# A Nanobody on a Glutaredoxin Domain: Reading an Interface Change by Change

## The starting design and how it sits

The target is a glutaredoxin domain-containing protein from Bacillaceae, and the sequence shown may be only one domain of it. The binder is a nanobody. No binder described here has been made or tested: structures and outcomes alike are computed.

Target sequence: MSTSIIVYTQQSCSHCHRQMEWMNKKHIPFEERDISNEDCRNEFLDLEGKGTPLTLLKSKNTNEIITGFNEKMLAKRLLLD

Starting nanobody sequence: QVQLQESGGGLVQAGGSLRLSCAVSGITVSDNVIYWYRQAPGKQRELVAIILDDGHTNYADSAKGRFTISRDNTKNTVYLQMDNLKPEDTAVYYCNADYGNGDYWGQGTQVTVSS

This is the structural model for those sequences.
Amino acid sequence: MSTSIIVYTQQSCSHCHRQMEWMNKKHIPFEERDISNEDCRNEFLDLEGKGTPLTLLKSKNTNEIITGFNEKMLAKRLLLD
Amino acid sequence: QVQLQESGGGLVQAGGSLRLSCAVSGITVSDNVIYWYRQAPGKQRELVAIILDDGHTNYADSAKGRFTISRDNTKNTVYLQMDNLKPEDTAVYYCNADYGNGDYWGQGTQVTVSS
């Protein structure tokens, strides 16, 4: 898989928990970045994040951002170039 | 009950082709996202191809240009056409779907590609 996936999260975010559980069940590798950490929070703000989970999908040709947990939106963007 | 059952696996020489089938009951394939995965011995299960409810398809880099996911809505069946097979494609292939809160997997079909 050439797409790297970063999920920006908060501890109190129930949708973050549900998304990460879904991604684990679907064998989708990702990196969690908790925005309680200052560097992760600065990244989240630089991405103009408005809420968690925020999912950054990085491919060779595109970066895409998904706000909130939406299984179909994630599925549509998995395996992007 | 939601059930997925893969078939069409077998032994094939490198360069050959196989078509896998995923027969689905309990849900409608055209209303749901259907996934193909594979798992080689000693490796983690990996996503190979996706067909969305609207018919949009995506492929892992290892599959692009060689594999085609499709469906026949009248048979409620999803296919994975695999062409130009390589020894590294040797794996158990699984189809998968989400429905409600459930995560449903077939039992898998073995594909073995000999050099």
């Amino acid at each position: 898989m050439s797409t790297s996936i970063i999920v920006y999260t908060q501890q109190s975010c129930s949708h973050c928990h549900r998304q990460m559980e879904w991604m684990n069940k679907k064998h989708i590798p990702f990196e969690e970045r908790d925005i309680s950490n200052e560097d992760c929070r600065n990244e989240f703000l630089d991405l103009e994040g408005k809420g968690t989970p925020l999912t950054l999908l990085k491919s060779k040709n595109t970066n895409e951002i998904i706000t909130g947990f939406n299984e179909k939106m994630l599925a549509k963007r998995l395996l992007l170039d | 009950q939601v059930q997925l059952q893969e078939s069409g696996g077998g032994l094939v020489q490198a360069g050959g082709s196989l078509r896998l089938s995923c027969a689905v009951s309990g849900i409608t394939v055209s209303d749901n996202v259907i996934y193909w995965y594979r798992q080689a011995p000693g490796k983690q299960r990996e996503l190979v191809a996706i067909i969305l409810d609207d018919g949009h398809t995506n492929y892992a880099d290892s599959a692009k240009g060689r594999f085609t996911i499709s469906r026949d809505n009248t048979k409620n069946t999803v296919y994975l056409q695999m062409d130009n097979l390589k020894p590294e494609d040797t794996a158990v292939y699984y189809c998968n779907a989400d429905y409600g809160n459930g995560d449903y997997w077939g039992q898998g079909t073995q594909v073995t590609v000999s050099s």

Numbering runs sequentially along each chain as shown, not by an antibody scheme.

The target's site is rich in positive charge, with Lys25, Lys26, Lys72 and Lys76 on its helices. Between and beside them lie Trp22, Glu71, Ala75 and, in loops, Phe69, Leu79 and Leu80. In the starting pose, the binder's CDR1 residue Tyr35 rests against target Lys26 and Ala75. In CDR2, Asp53 forms a salt bridge with Lys72, Ile50 lies on Leu78 and Leu79, and the Asn58 side chain hydrogen-bonds to the backbone of Lys76 and Leu78. In CDR3, Asn96 hydrogen-bonds to Lys26, while Asp98 and Asp103 each form a salt bridge with that same lysine.

## CDR3 beside Trp22

Trial 1 makes a single change, Asp98Phe. The binder's Asp98 hydrogen-bonds to target Trp22 and pairs with Lys26, though it also sits near the like-charged Glu71.

The variant underperforms the starting design in silico, so the start remains the best design so far. Phe98 does find new neighbors in Trp22, Phe69 and Glu71, but the salt bridge to Lys26 is gone. In this pose, the lost charge pairing probably costs more than the aromatic contact returns.

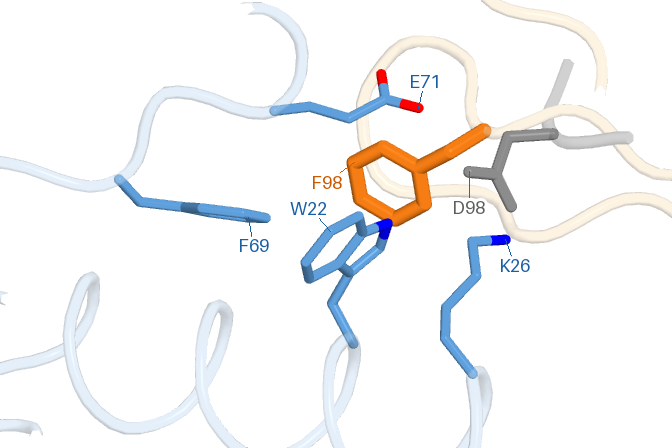
Asp98Phe in close-up, with the old side chain in gray, the new one in orange and target residues Trp22, Lys26, Phe69 and Glu71 in blue. Dashes in these pictures mark polar contacts in a single prediction; the text follows the consensus of the predictions, so the two can differ.

## CDR1 and CDR2 along the lysine helix

Trial 2 combines Val33Ile, Tyr35Lys and Asn58Asp. Val33 has only marginal contact with target Lys72 and Ala75, Tyr35 lies on Lys26 and Ala75, and Asn58 holds the backbone of Lys76 and Leu78 while touching Leu79.

The combination is predicted to bind far more weakly and is set aside. The model offers no trustworthy placement, so there are no new contacts to read. Lys35 would bring positive charge towards Lys26, a plausible problem, but the three changes cannot be separated.

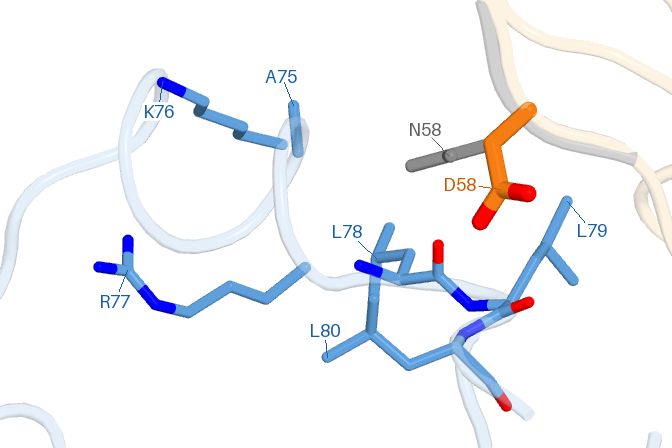
Asn58Asp laid onto the earlier design's pose, near target residues Lys76, Leu78 and Leu79.

Trial 3 also starts from the original design and brings Leu52Ile, Asn58Phe and Tyr59Phe. Leu52 packs against target Lys76, Asn58 makes the backbone hydrogen bonds already described, and Tyr59 has only a glancing contact with Leu79.

Here too the modelled interface deteriorates severely, and the starting design stays in front. Again the pose is too uncertain to interpret. Phenylalanine cannot hydrogen-bond through its side chain, so the loss of Asn58's bonds may contribute.

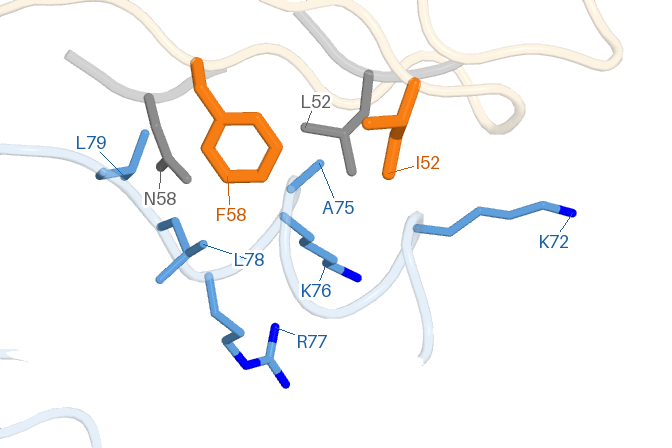
Asn58Phe and Leu52Ile near target residues Lys76, Leu78 and Leu79.

Trial 4 introduces Val33Trp, Tyr35Gln and Asp53Arg. The first two positions are the CDR1 residues met in trial 2; Asp53 is the partner of target Lys72.

This variant falls far behind in silico, and the best design so far is unchanged. No reliable pose emerges. Arg53 would replace an attraction to Lys72 with a repulsion, which is a likely contributor, though not an isolated one.

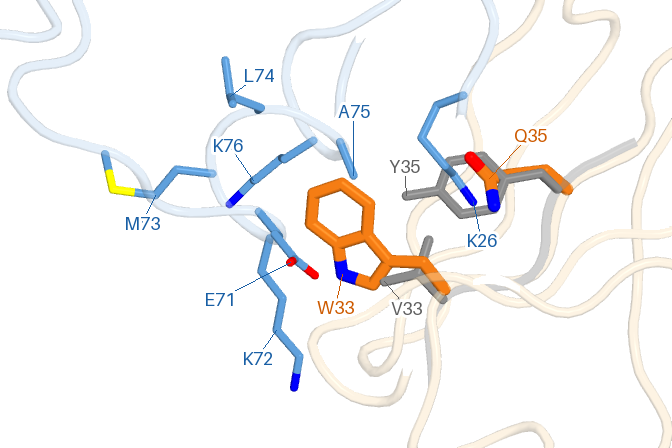
Val33Trp and Tyr35Gln laid onto the earlier design's pose, near target residues Lys26, Lys72 and Ala75.

## CDR2 and CDR3 together

Trial 5 joins Leu52Phe, Asp98Phe and Asn101Tyr. Leu52 packs on target Lys76, Asp98 bonds to Trp22 and Lys26, and Asn101 has no steady contact with the target.

The trio outperforms the starting design by a wide margin in silico and becomes the best design so far. The binder shifts on the target. Phe52 now covers Lys72, Ala75 and Lys76; Phe98 packs on Glu21, Trp22 and Phe69; and Tyr101 lies against His17 and Arg18 while its side chain hydrogen-bonds to the backbone of Ser14. Tyr35 gains hydrogen bonds to Trp22 and Glu71, while Tyr37 loses its contacts with Lys26. The added aromatic surface is a reasonable explanation, but no single change can claim the gain. Asp98Phe fared worse alone, so its value seems to depend on its setting.

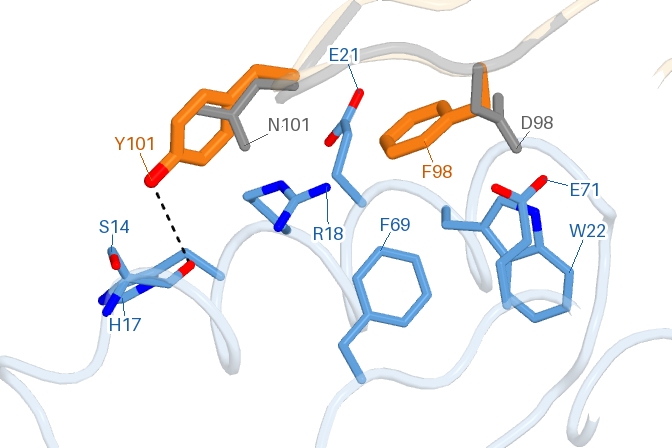
Asp98Phe and Asn101Tyr, with the old binder laid onto the new pose, near target residues Ser14, Arg18, Trp22 and Phe69.

## Val33 and position 52

Trial 6 changes only Val33Ile, now in the new pose, where Val33 packs on target Glu71.

The variant is predicted to bind more weakly, and valine is kept. Ile33 touches both Glu71 and Lys72, yet Phe52 and Asp54 lose their packing on Lys72. The larger side chain may be crowding its neighbors.

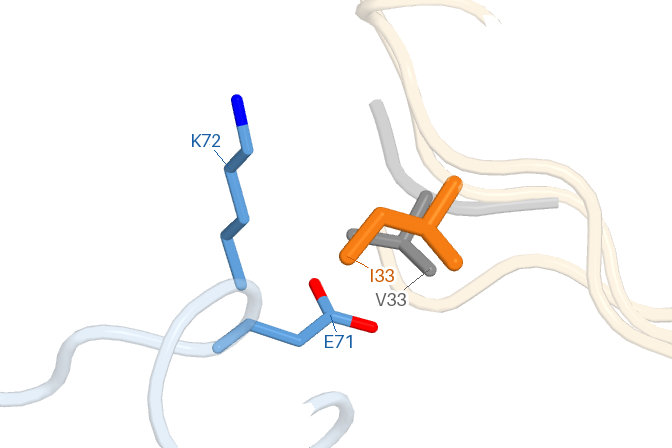
Val33Ile near target residues Glu71 and Lys72.

Trial 7 tests Phe52Asp alone. Phe52 spans target Lys72, Ala75 and Lys76.

The modelled interface deteriorates drastically, so Phe52 stays. No dependable pose remains. Aspartate's negative charge might seem welcome between two lysines, but it evidently does not make up for what is lost, probably the broad aromatic surface.

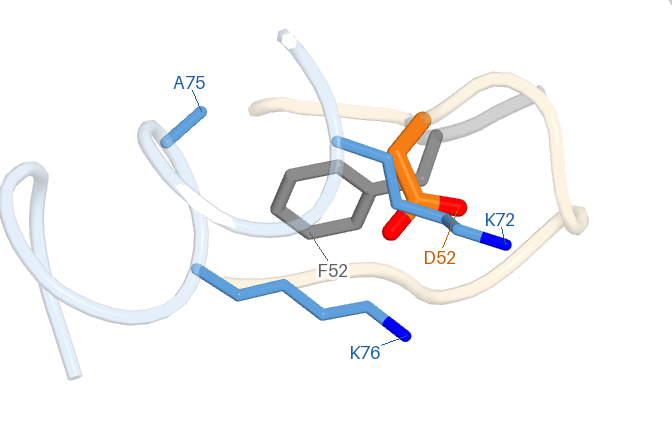
Phe52Asp laid onto the earlier design's pose, near target residues Lys72, Ala75 and Lys76.

## The CDR3 loop by Arg18

Trial 8 carries Phe98Ile, Gly100Glu and Tyr101Asn. Phe98 packs on target Glu21, Trp22 and Phe69, the backbone of Gly100 hydrogen-bonds to Arg18, and Tyr101 reaches Ser14, His17 and Arg18.

The result underperforms the best design so far by a large margin, and none of the three is carried forward. This time the contacts can be read. Ile98 moves to Trp22, Lys25 and Lys26, Glu100 has no steady contact, and Asn101 bonds to Arg18 and, through its backbone, to Lys25. Asp53 even regains its salt bridge with Lys72. The loss of two aromatic side chains may outweigh these gains.

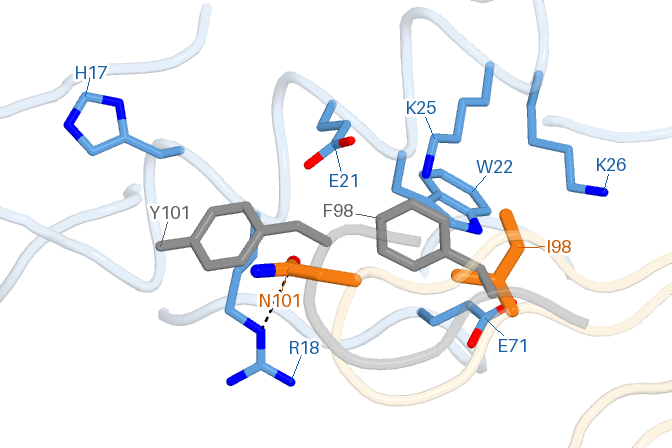
Phe98Ile and Tyr101Asn near target residues Arg18, Trp22, Lys25 and Lys26.

Trial 9 isolates the middle position with Gly100Val, where the glycine backbone hydrogen-bonds to target Arg18.

In silico, the variant does worse, and glycine is retained. Val100 keeps only a faint contact with Arg18, and the backbone hydrogen bond disappears. The added side chain is probably too bulky for this spot.

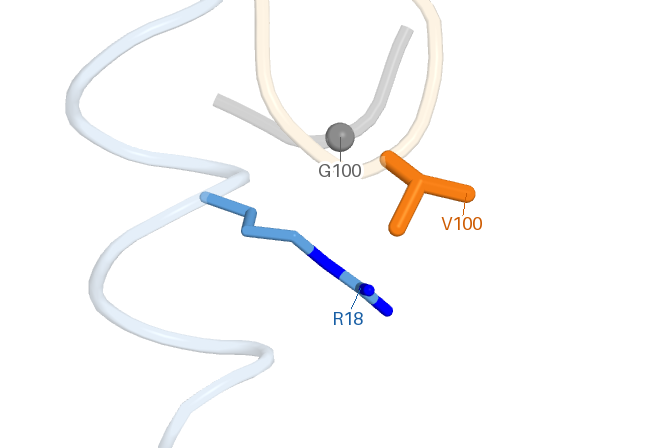
Gly100Val near target residue Arg18.

## Acidic CDR2 and the aromatic contacts

Trial 10 groups Asp53Asn, Asp54Glu and Phe98Leu. Asp53 packs on target Lys72, Asp54 forms salt bridges with Lys72 and Lys76, and Phe98 sits against Glu21, Trp22 and Phe69.

Predicted binding weakens greatly, and the best design so far holds its place. The model cannot settle on a pose. Asn53 gives up a negative charge near Lys72 and Leu98 gives up an aromatic ring; either could matter.

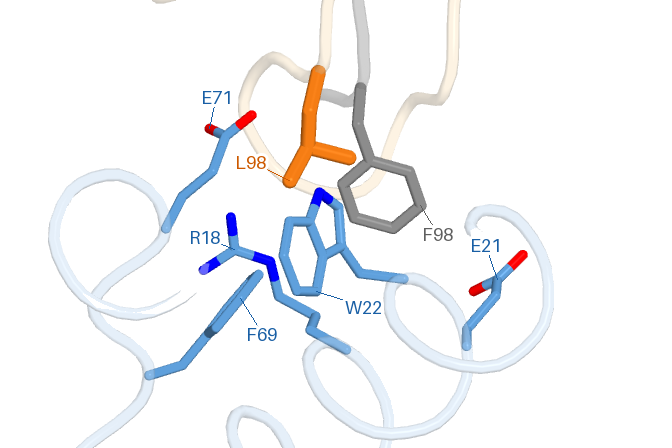
Phe98Leu near target residues Glu21, Trp22 and Phe69.

Trial 11 pairs Asp54Glu with two aromatic exchanges, Tyr35Phe and Phe98Tyr. Tyr35 hydrogen-bonds to target Trp22 and Glu71 and packs on Lys26; the other two residues have the contacts just given.

The modelled interface is much worse, and all three changes are dropped. With no credible pose, the cause stays open. One candidate is Phe35, whose side chain cannot make tyrosine's hydrogen bonds.

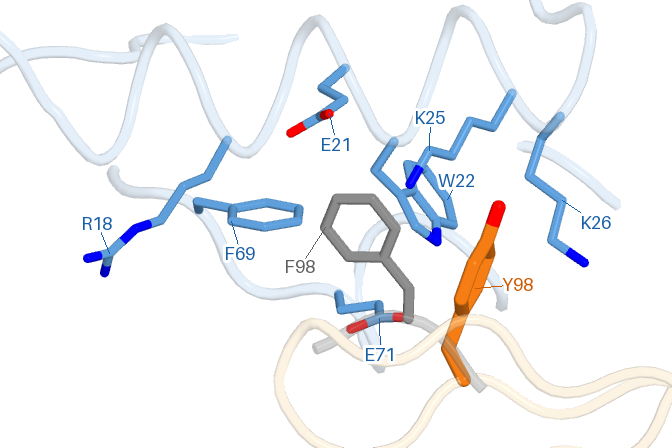
Phe98Tyr near target residues Glu21, Trp22 and Phe69.

Trial 12 puts Val33Arg, Phe52Asp and Asp54Tyr into CDR1 and CDR2. These replace the contact with target Glu71, the aromatic cover over Lys72, Ala75 and Lys76, and the salt bridges to the two lysines.

Computed performance drops steeply, leaving the best design so far as it was. No firm placement is found. Phe52Asp alone had a similarly large cost, so it may account for much of this result; the other two remain unjudged.

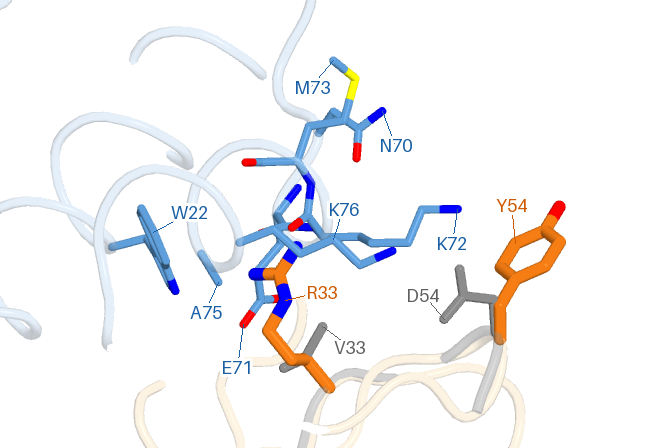
Val33Arg and Asp54Tyr laid onto the earlier design's pose, near target residues Glu71, Lys72 and Lys76.

Trial 13 exchanges nonpolar and aromatic residues: Tyr35Met, Ile50Phe and Phe52Leu. Ile50 packs on target Leu79 and Leu80, while Tyr35 and Phe52 keep the roles already described.

The variant is predicted to bind far more weakly and is not adopted. Its pose cannot be trusted. Met35 and Leu52 both remove aromatic rings, a possible reason, but Phe50 may also be at fault.

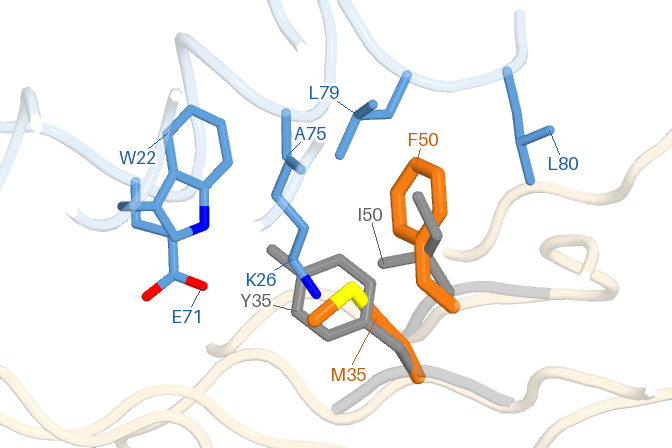
Tyr35Met and Ile50Phe laid onto the earlier design's pose, near target residues Trp22, Glu71, Leu79 and Leu80.

## The CDR2 edge at Lys76

Trial 14 returns to position 52 with Phe52Asn alone, again replacing the side chain that covers target Lys72, Ala75 and Lys76.

The modelled interface collapses, and phenylalanine remains. No usable pose is left. Asparagine is polar but uncharged, so this agrees with the aspartate result: the likely loss is aromatic surface.

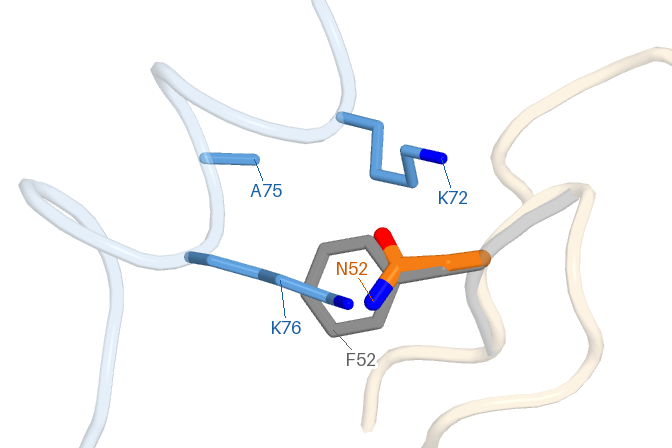
Phe52Asn laid onto the earlier design's pose, near target residues Lys72, Ala75 and Lys76.

Trial 15 makes one change, His56Thr. His56 only grazes target Lys76.

The variant outperforms its parent in silico and becomes the best design so far. Thr56 hydrogen-bonds to Lys76, so a small polar side chain appears to turn a marginal contact into a specific one.

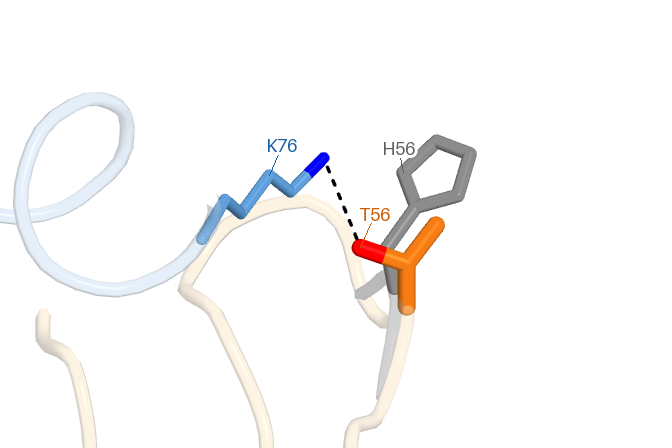
His56Thr near target residue Lys76.

Trial 16, built on Thr56, adds Asp54Pro, Asn58His and Asn96Val. Asp54 forms a salt bridge with target Lys76, the Asn58 side chain hydrogen-bonds to the backbone of Leu79, and Asn96 hydrogen-bonds to Lys26.

Performance in silico falls sharply, and the Thr56 design is kept. The pose is unreliable. Pro54 removes a charge and Val96 a hydrogen-bonding side chain, both plausible losses, but their shares are unknown.

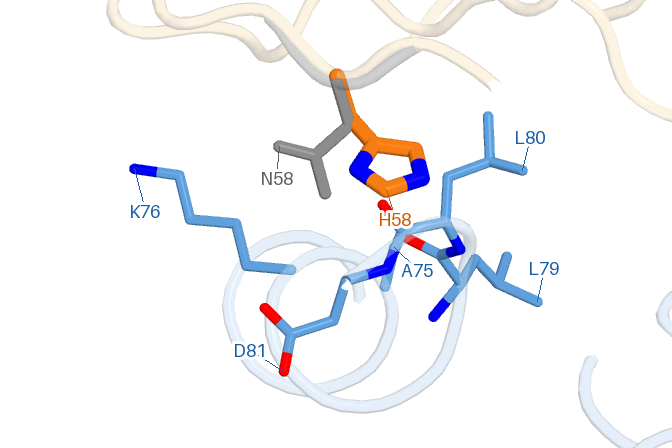
Asn58His laid onto the earlier design's pose, near target residues Lys76 and Leu79.

## Across all three loops

Trial 17 spreads Tyr35Phe, Asn58Leu and Gly100Arg over the three loops. At stake are Tyr35's bonds to target Trp22 and Glu71, Asn58's bond to the Leu79 backbone, and Gly100's backbone bond to Arg18.

The modelled interface deteriorates greatly, and the Thr56 design stands. Phe35 still packs on Lys26 and Leu58 packs on Lys76 and Leu80, but Arg100 hardly meets Arg18. All the named hydrogen bonds are lost, which may explain much of the decline.

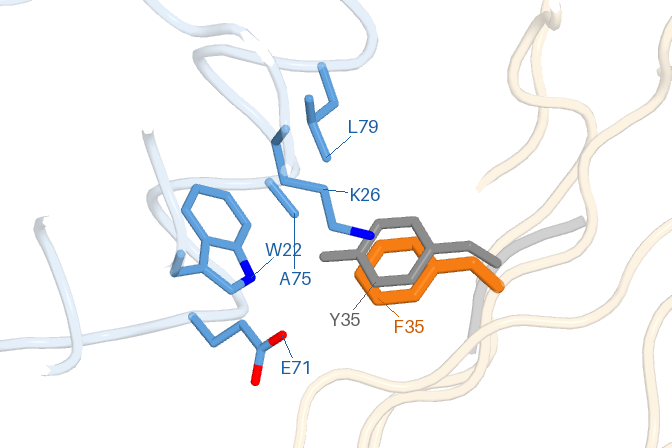
Tyr35Phe near target residues Trp22, Lys26 and Glu71.

## The final complex

The best design overall is the one from trial 15. It carries Leu52Phe, His56Thr, Asp98Phe and Asn101Tyr, and it is predicted to bind far more tightly than the start. The model is confident in its pose, though that is not evidence of real binding.

Final nanobody sequence: QVQLQESGGGLVQAGGSLRLSCAVSGITVSDNVIYWYRQAPGKQRELVAIIFDDGTTNYADSAKGRFTISRDNTKNTVYLQMDNLKPEDTAVYYCNAFYGYGDYWGQGTQVTVSS

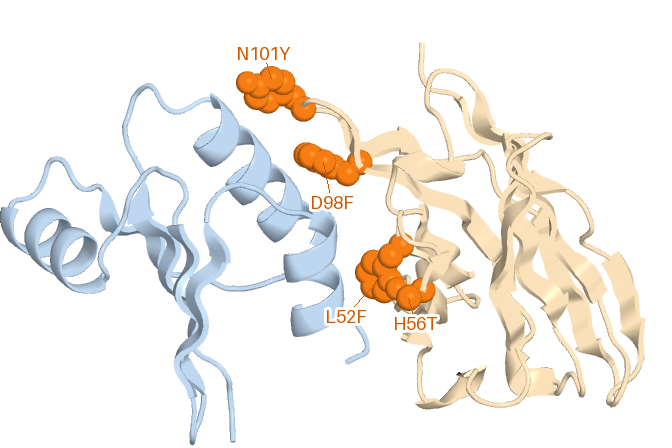
The whole final complex, with the target in pale blue, the binder in pale orange and the side chains that differ from the start as orange spheres.

## What this target wants from a binder

The predictions favor an aromatic side chain at position 52, lying over target Lys72, Ala75 and Lys76. This is the best-supported lesson, since aspartate and asparagine each fail badly there alone. Phenylalanine at 98, against Glu21, Trp22 and Phe69, and tyrosine at 101, by Arg18, belong to the successful combination. Their separate worth is unproven, and Phe98 alone did not help the original pose.

Around this aromatic core, polar side chains suit the edges. Threonine at 56 is favored for its bond to Lys76. Tyr35, Asn58 and Asn96 make hydrogen bonds, and Asp53 and Asp54 place negative charge near lysines. Every replacement tried at these five positions came in a losing combination, so keeping them is prudent rather than proven. The same caution applies to Ile50 on Leu79 and Leu80.

Two positions favor restraint in size: valine at 33, where isoleucine alone does worse, and glycine at 100, where valine alone does worse. What the predictions advise against is trading the aromatic cover at 52 for a small polar or charged residue, or adding bulk at 33 or 100. Positive charge facing the lysines is also best avoided, on chemical grounds more than on any isolated trial.